Side-chain variants of a nanobody against the bacterial chaperone TorD

An aspartate on a helix of the molecular chaperone TorD stood out at the target site, where the first binding loop of a designed nanobody (VHH) gathered around it. All structures and outcomes described here were computed from predicted interfaces, and none was measured.

Target sequence: MSAVRPDEFEALADAYAFLGNSLLRPMSQTASVGLDAGFWAAFPDFGSEAVAAAVRELALWAEAGSSAAEADRVRDVSVEYTQLFVGPPKPAAPPWETMNRAEGVTVGFGEPTFQMRQLLGAVGLELSNENRQYEDHMGIELLYLSELCRRAGARKGEAASSTASEPVNDAEAAETAGETAPEPTDFITKHPLAWIDFFSARVREAAPDGYFVRLLALTKALLQQQVACG

Starting nanobody: EVQLLESGGGEVQPGGSLRLSCAASGFMFGIYDMSWYRQAPGKQREWVSHIDVRGWITYAESVKGRFTISRDNAKNTLYLQMSSLRAEDTAVYYCARIQDIPLGPGMVWGQGTLVTVKP

Computed backbone of the complex, before any changes:
């Protein structure tokens, strides 16, 4: 069973949406469910020991902090976020692909930014004014991947349901924006997985015991599992 | 198998109250913004209320002070408490999952539950 099943695509889309939003905004501005060990206990492992281990580490982290008031925990994670990804004076772990492809790159706008802008445009998506991020931000790449997974799941579901009929519906589906989108595994290999190790190392150096080093371990495990399943 | 299943609709007298529920399954409920919409006979579907992942709430002007949206992430359930109901509130009420992403909106709809406010 090397391929991702249609029902697993929906769960992957949820996982990547959660991870992407967690990297785009501090916890004070997005979901705080990562503080809840119960959320992690219900988090799918996709048959991967690496995903299960990363989820377990997040559950342990969440439980270890559970005696503190939630507002204080949200504030602490949001302070960690700001130190890592915002500054001042600058982010300890710049969250853009351009700055994480090679050692010593100090410019934040580059070829990965244009590639992501093109990919988003091809499926009719664009950044909203409220984000103020370059398109090669890890959070944006994961949200795009979430959308790719939703589309892949819908295509496989439609194919299964229409196997006894003529391909008229397939032609109509082929004319939608989904035909111009890459397969999730191709995108993963070219973009987030290509730089997550360098990015994670910077996060670990700056905040070795924090939330985001654990969150990126889960992210990497999911990306690797999806590529391995094809 | 993402599902949103509304319940709690029915017939009510003017000034009465109803509580709608929306049971969610097949997705991670706590990571999505949620909304209620409604559609009166012969009219377009209109927005009623929204609650985001942080619990921040907004209402359409026509229902402010009369309707209360809430969510229970532990039970994967969205609620709409309606009070001081009026004839113009008669509609099919829909639960919606809102994709709060910078890349544009996505929506998943429930099947709806009918609320009828009798004259």
């Amino acid at each position: 069973m090397s391929a991702v099943r249609p029902d697993e695509f929906e769960a992957l889309a949820d996982a990547y949406a959660f991870l992407g939003n967690s990297l785009l905004r501090p916890m004070s501005q997005t979901a705080s469910v990562g503080l809840d060990a119960g959320f992690w206990a219900a988090f799918p492992d996709f048959g991967s020991e690496a995903v299960a281990a990363a989820v377990r580490e997040l559950a342990l982290w969440a439980e270890a902090g559970s005696s503190a008031a939630e507002a204080d925990r949200v504030r602490d994670v949001s302070v960690e976020y700001t130190q890592l990804f915002v500054g001042p004076p600058k982010p300890a772990a710049p969250p853009w692909e351009t700055m994480n492809r090679a050692e010593g790159v100090t410019v934040g706008f580059g070829e990965p930014t244009f590639q992501m802008r093109q990919l988003l445009g091809a499926v009719g998506l664009e950044l909203s004014n409220e984000n103020r991020q370059y398109e090669d931000h890890m959070g944006i790449e994961l949200l795009y991947l979430s959308e790719l997974c939703r589309r892949a799941g819908a295509r496989k579901g439609e194919a299964a349901s229409s196997t006894a009929s003529e391909p008229v519906n397939d032609a109509e589906a082929a004319e939608t924006a989904g035909e111009t989108a890459p397969e999730p595994t191709d995108f993963i290999t070219k973009h987030p997985l290509a730089w997550i190790d360098f990015f994670s190392a910077r996060v670990r150096e700056a905040a070795p015991d924090g939330y985001f080093v654990r969150l990126l371990a889960l992210t990497k495990a999911l990306l690797q599992q999806q590529v391995a399943c094809g | 198998e993402v599902q949103l299943l509304e319940s709690g609709g029915g017939e009510v007298q003017p000034g009465g109250s109803l509580r709608l529920s929306c049971a969610a399954s097949g997705f991670m409920f706590g990571i999505y913004d949620m909304s209620w919409y409604r559609q009166a006979p012969g009219k377009q579907r209109e927005w009623v209320s929204h609650i985001d992942v942080r619990g921040w709430i907004t209402y359409a002007e026509s229902v402010k002070g009369r309707f209360t949206i809430s969510r229970d992430n532990a039970k994967n359930t969205l609620y709409l408490q309606m009070s001081s109901l009026r004839a113009e509130d008669t509609a099919v009420y829909y639960c919606a999952r809102i994709q709060d992403i910078p890349l544009g909106p996505g929506m998943v709809w429930g099947q709806g539950t009918l609320v009828t406010v009798k004259p």

Residues were numbered sequentially along each chain, without an antibody numbering scheme. The aspartate, target D14, formed hydrogen bonds with Y32 and the backbone of M28 in the binder's CDR1 loop. CDR2 lay against target Q29, T30 and A31, while binder P102 and L103 in CDR3 reached a leucine-rich patch. Each design was compared with the reference, meaning the best design up to that point.

Introduced into the starting reference, G to I at position 30 produced a loss in predicted binding. This CDR1 glycine had only grazed target A31 and V33, and the variant could not be placed reliably on the target. A branched side chain may have lacked room or restricted the loop's backbone. Glycine was retained.

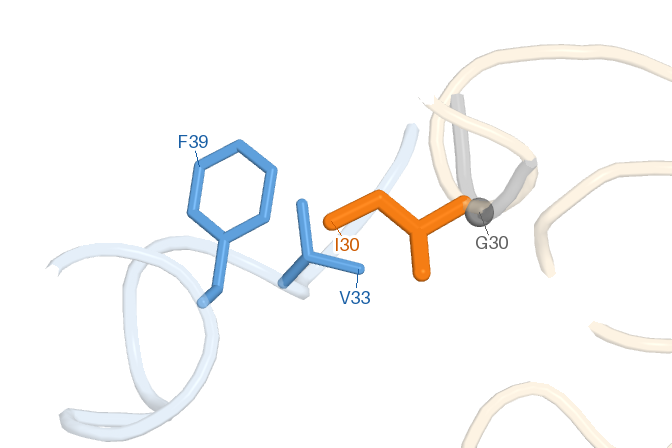
G to I at binder position 30, overlaid on the reference pose, with the old residue gray, the new side chain orange and target V33 and F39 blue. Each close-up shows one of several predicted models, with close polar atoms joined by dashes; the text follows the consensus of the predictions, so the two can differ.

A mutation was made in CDR3, Q to E at position 99, and predicted binding declined. The glutamine had formed a hydrogen bond with target R150, whereas the glutamate variant had no dependable binding geometry. Although glutamate can pair with arginine, its charge may have been unwelcome at a site that also held target E10 and D14. The mutation was dropped.

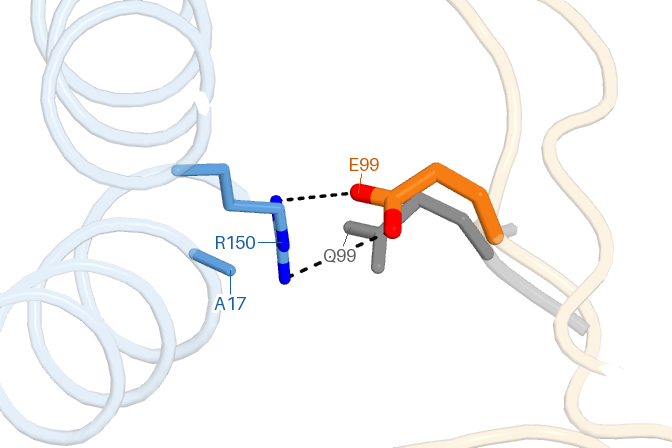
Q to E at binder position 99, with target A17 and R150.

What G to S at position 106 produced was tighter modelled binding. Neither residue at this CDR3 position made lasting contact with TorD. Elsewhere, binder L103 gained packing against target L127, and binder M28 lost its contact with target F39. Serine is less flexible than glycine and may have acted through the shape of the loop. This design became the reference.

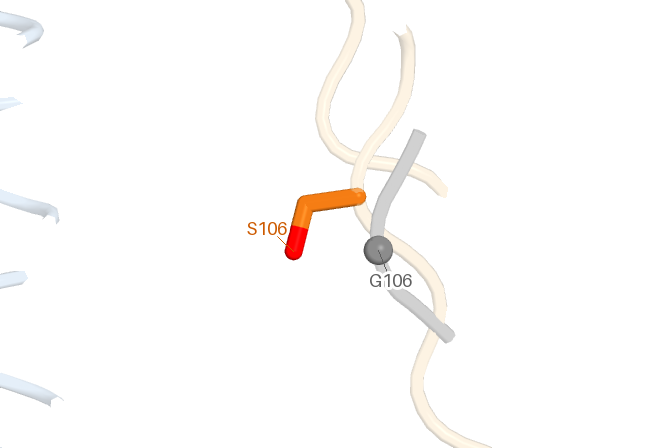
G to S at binder position 106, with no target residue close enough to show.

Predicted binding after I to W at position 31 was much weaker. The CDR1 isoleucine had rested against target D14, F18 and F39, and with tryptophan the complex was no longer modelled with confidence. The space beside these phenylalanines probably suited a compact hydrophobic group better than a large indole ring. Isoleucine was kept.

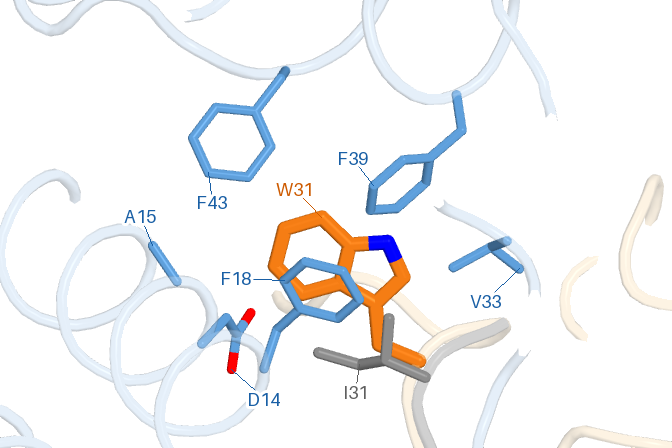
I to W at binder position 31, with target D14, A15, F18, V33, F39 and F43.

The prediction for V to F at position 53 was a large loss in binding. In CDR2, valine had sat against the target loop residues T30 and A31, but the position of the variant on TorD was uncertain. A rigid aromatic ring may have been hard to accommodate against this loop. The reference was unchanged.

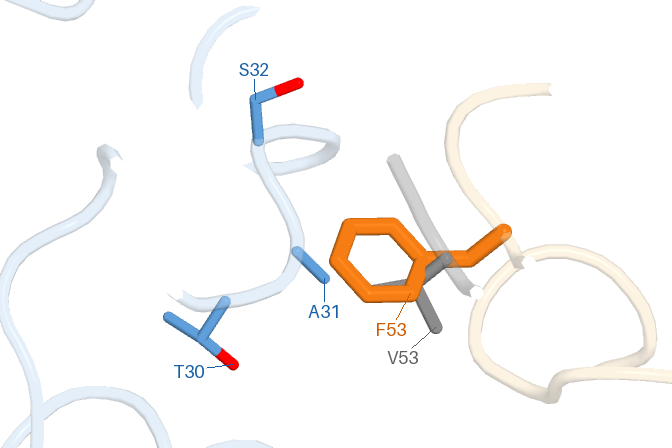
V to F at binder position 53, with target T30, A31 and S32.

The computed effect of W to K at position 56 on binding was favorable. Neither side chain at this CDR2 position touched the target consistently, so the contacts did not explain the gain. The mutation, which replaced a large aromatic group with a flexible, charged one, was carried forward alongside S106.

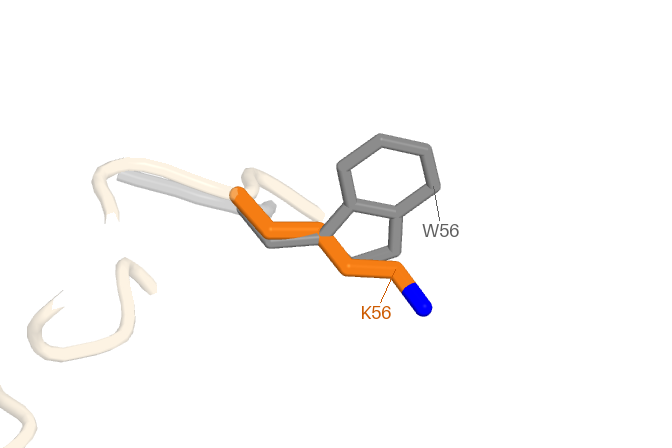
W to K at binder position 56, with no target residue within drawing range.

Introduced into the reference, I to T at position 101 produced a gain in predicted binding. The CDR3 isoleucine had only brushed target N21, whereas threonine settled against target L143, which binder L103 also contacted. Threonine keeps a branched shape but is smaller and more polar, which may have suited the edge of the hydrophobic patch. This design became the reference.

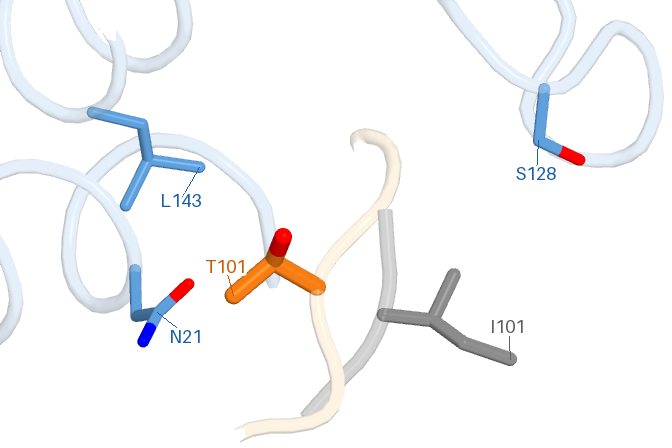
I to T at binder position 101, with target N21, S128 and L143.

The binder was next changed from P to K at position 105, and the computed outcome was an improvement. Neither residue held a stable contact with TorD. Removing proline's backbone constraint or adding a positive charge could have helped CDR3 indirectly, but the contacts offered no evidence for either. K105 joined K56, T101 and S106 in the reference.

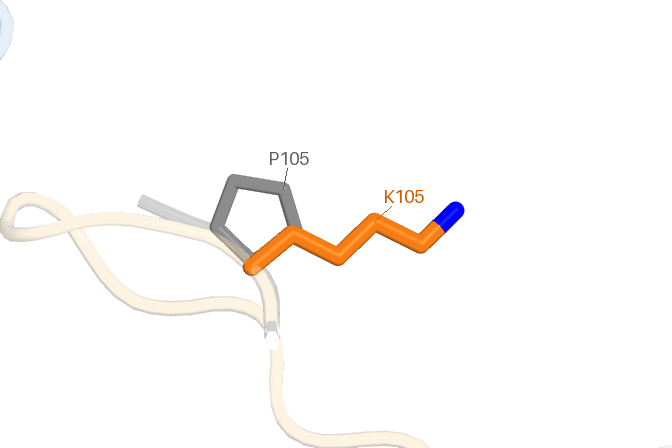
P to K at binder position 105, with no target residue near enough to appear.

What Y to N at position 32 produced was far weaker predicted binding. The tyrosine had lain against target D14 and formed hydrogen bonds with both D14 and R150, while the shorter asparagine scarcely reached D14. Binder R97 gained salt bridges to target E10 and D14, and binder Q99 gained a hydrogen bond to target D14, but binder R54 lost contact with target Q29. The new polar interactions apparently could not replace a ring that both packed and linked two charged residues. Tyrosine was retained.

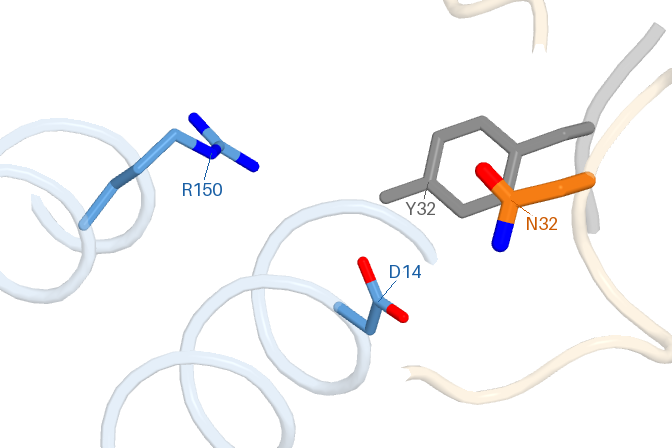
Y to N at binder position 32, with target D14 and R150.

Modelled binding after Q to I at position 99 was about the same. In this reference, the glutamine made only marginal contact with target A17 and R150, and isoleucine likewise only skimmed R150. The amide therefore seemed dispensable, suggesting that the earlier loss with glutamate owed more to its charge than to a missing hydrogen bond. The reference kept glutamine.

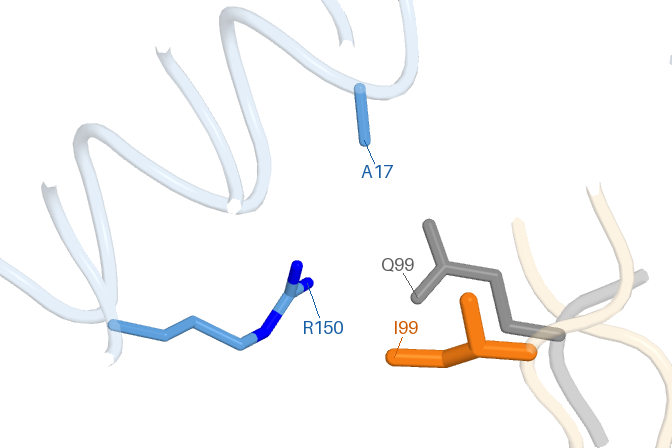
Q to I at binder position 99, with target A17 and R150.

The prediction for L to Y at position 103 was essentially no change in binding. Leucine had nestled among target L120, L127, L143 and Y144. Tyrosine kept all but Y144, added target L125 and E126, and formed a hydrogen bond to the backbone of L143. Binder R54 also gained a hydrogen bond to target S32, a salt bridge to target E70 and packing against target V74. However, it lost target Q29, and binder T101 lost target L143. These gains and losses may have offset one another, and leucine was kept.

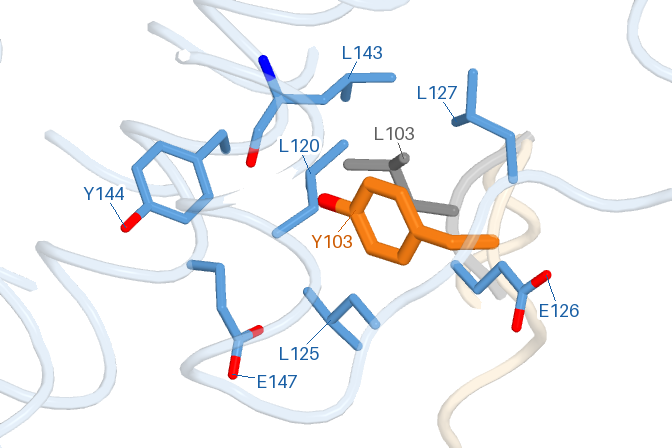
L to Y at binder position 103, with target L120, L125, E126, L127, L143, Y144 and E147.

The predicted effect of V to F at position 53, now tested in the updated reference, was strongly detrimental. This time phenylalanine lay against target T30 and A31, as valine had, but binder M28 lost its packing with target A15 and P44. Accommodating the ring in CDR2 may have disturbed the seating of CDR1. Valine was again retained.

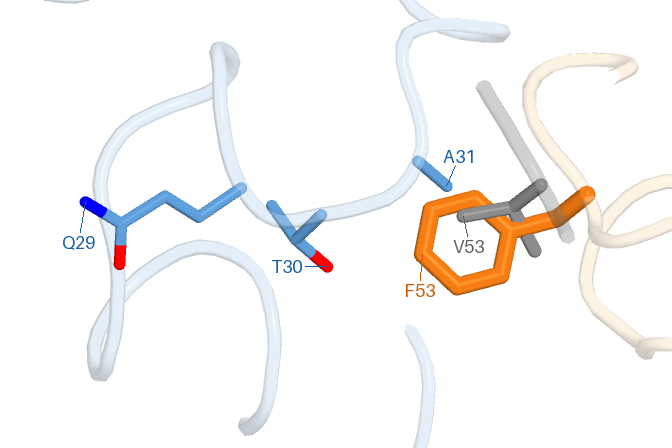
V to F at binder position 53, with target Q29, T30 and A31.

Introduced into the reference, G to R at position 26 produced no clear change in computed binding. The CDR1 glycine had made no persistent contact, and arginine came only into glancing contact with target E10. Despite their opposite charges, no salt bridge was seen. The mutation was not adopted.

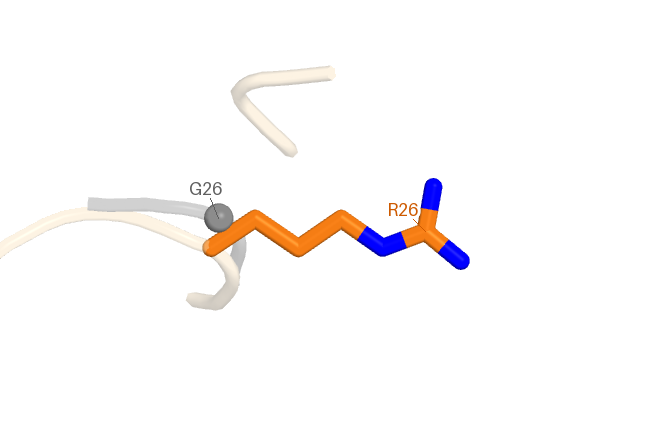
G to R at binder position 26, with no target residue close enough to show.

A mutation was made in CDR2, V to L at position 53, and predicted binding stayed about level. Leucine met the same target residues as valine, T30 and A31. The position thus appeared to tolerate a somewhat larger aliphatic group, pointing to the bulk or rigidity of the ring as the likely problem with phenylalanine. The reference kept valine.

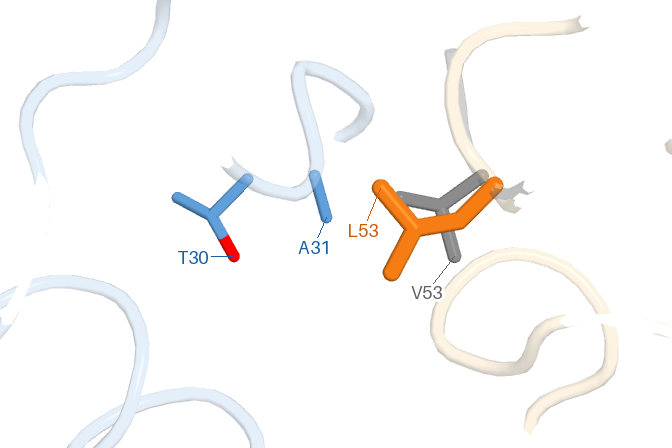
V to L at binder position 53, with target T30 and A31.

The best design overall combined W to K at position 56, I to T at position 101, P to K at position 105 and G to S at position 106. It was predicted to bind far better than the starting nanobody, and its interface was modelled with confidence.

Final nanobody: EVQLLESGGGEVQPGGSLRLSCAASGFMFGIYDMSWYRQAPGKQREWVSHIDVRGKITYAESVKGRFTISRDNAKNTLYLQMSSLRAEDTAVYYCARIQDTPLGKSMVWGQGTLVTVKP

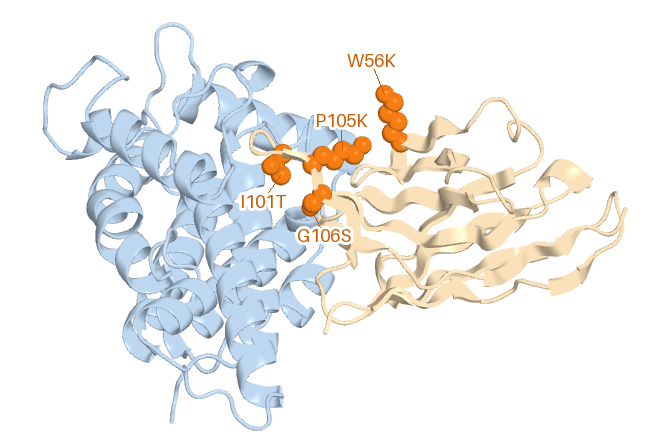
The whole final complex, with TorD pale blue, the nanobody pale orange and the side chains that differ from the start as orange spheres.

Taken together, the predictions favored a binder that engaged TorD with all three loops. In CDR1, they favored tyrosine at position 32 to link target D14 and R150, and a compact hydrophobic residue at position 31 against target F18 and F39. In CDR2, they favored valine or leucine at position 53 against target T30 and A31. In CDR3, they favored threonine at position 101 beside target L143 and accepted leucine or tyrosine at position 103 on the leucine-rich patch. Binder M28, R54 and P102 also carried packing and hydrogen bonds involving the backbone, but were never varied.

Away from direct contact, the predictions preferred lysine at binder positions 56 and 105 and serine at 106, for reasons that remained uncertain. They weighed against isoleucine at position 30 and glutamate at 99, and most strongly against large aromatic rings at 31 or 53 and a short asparagine in place of the tyrosine at 32.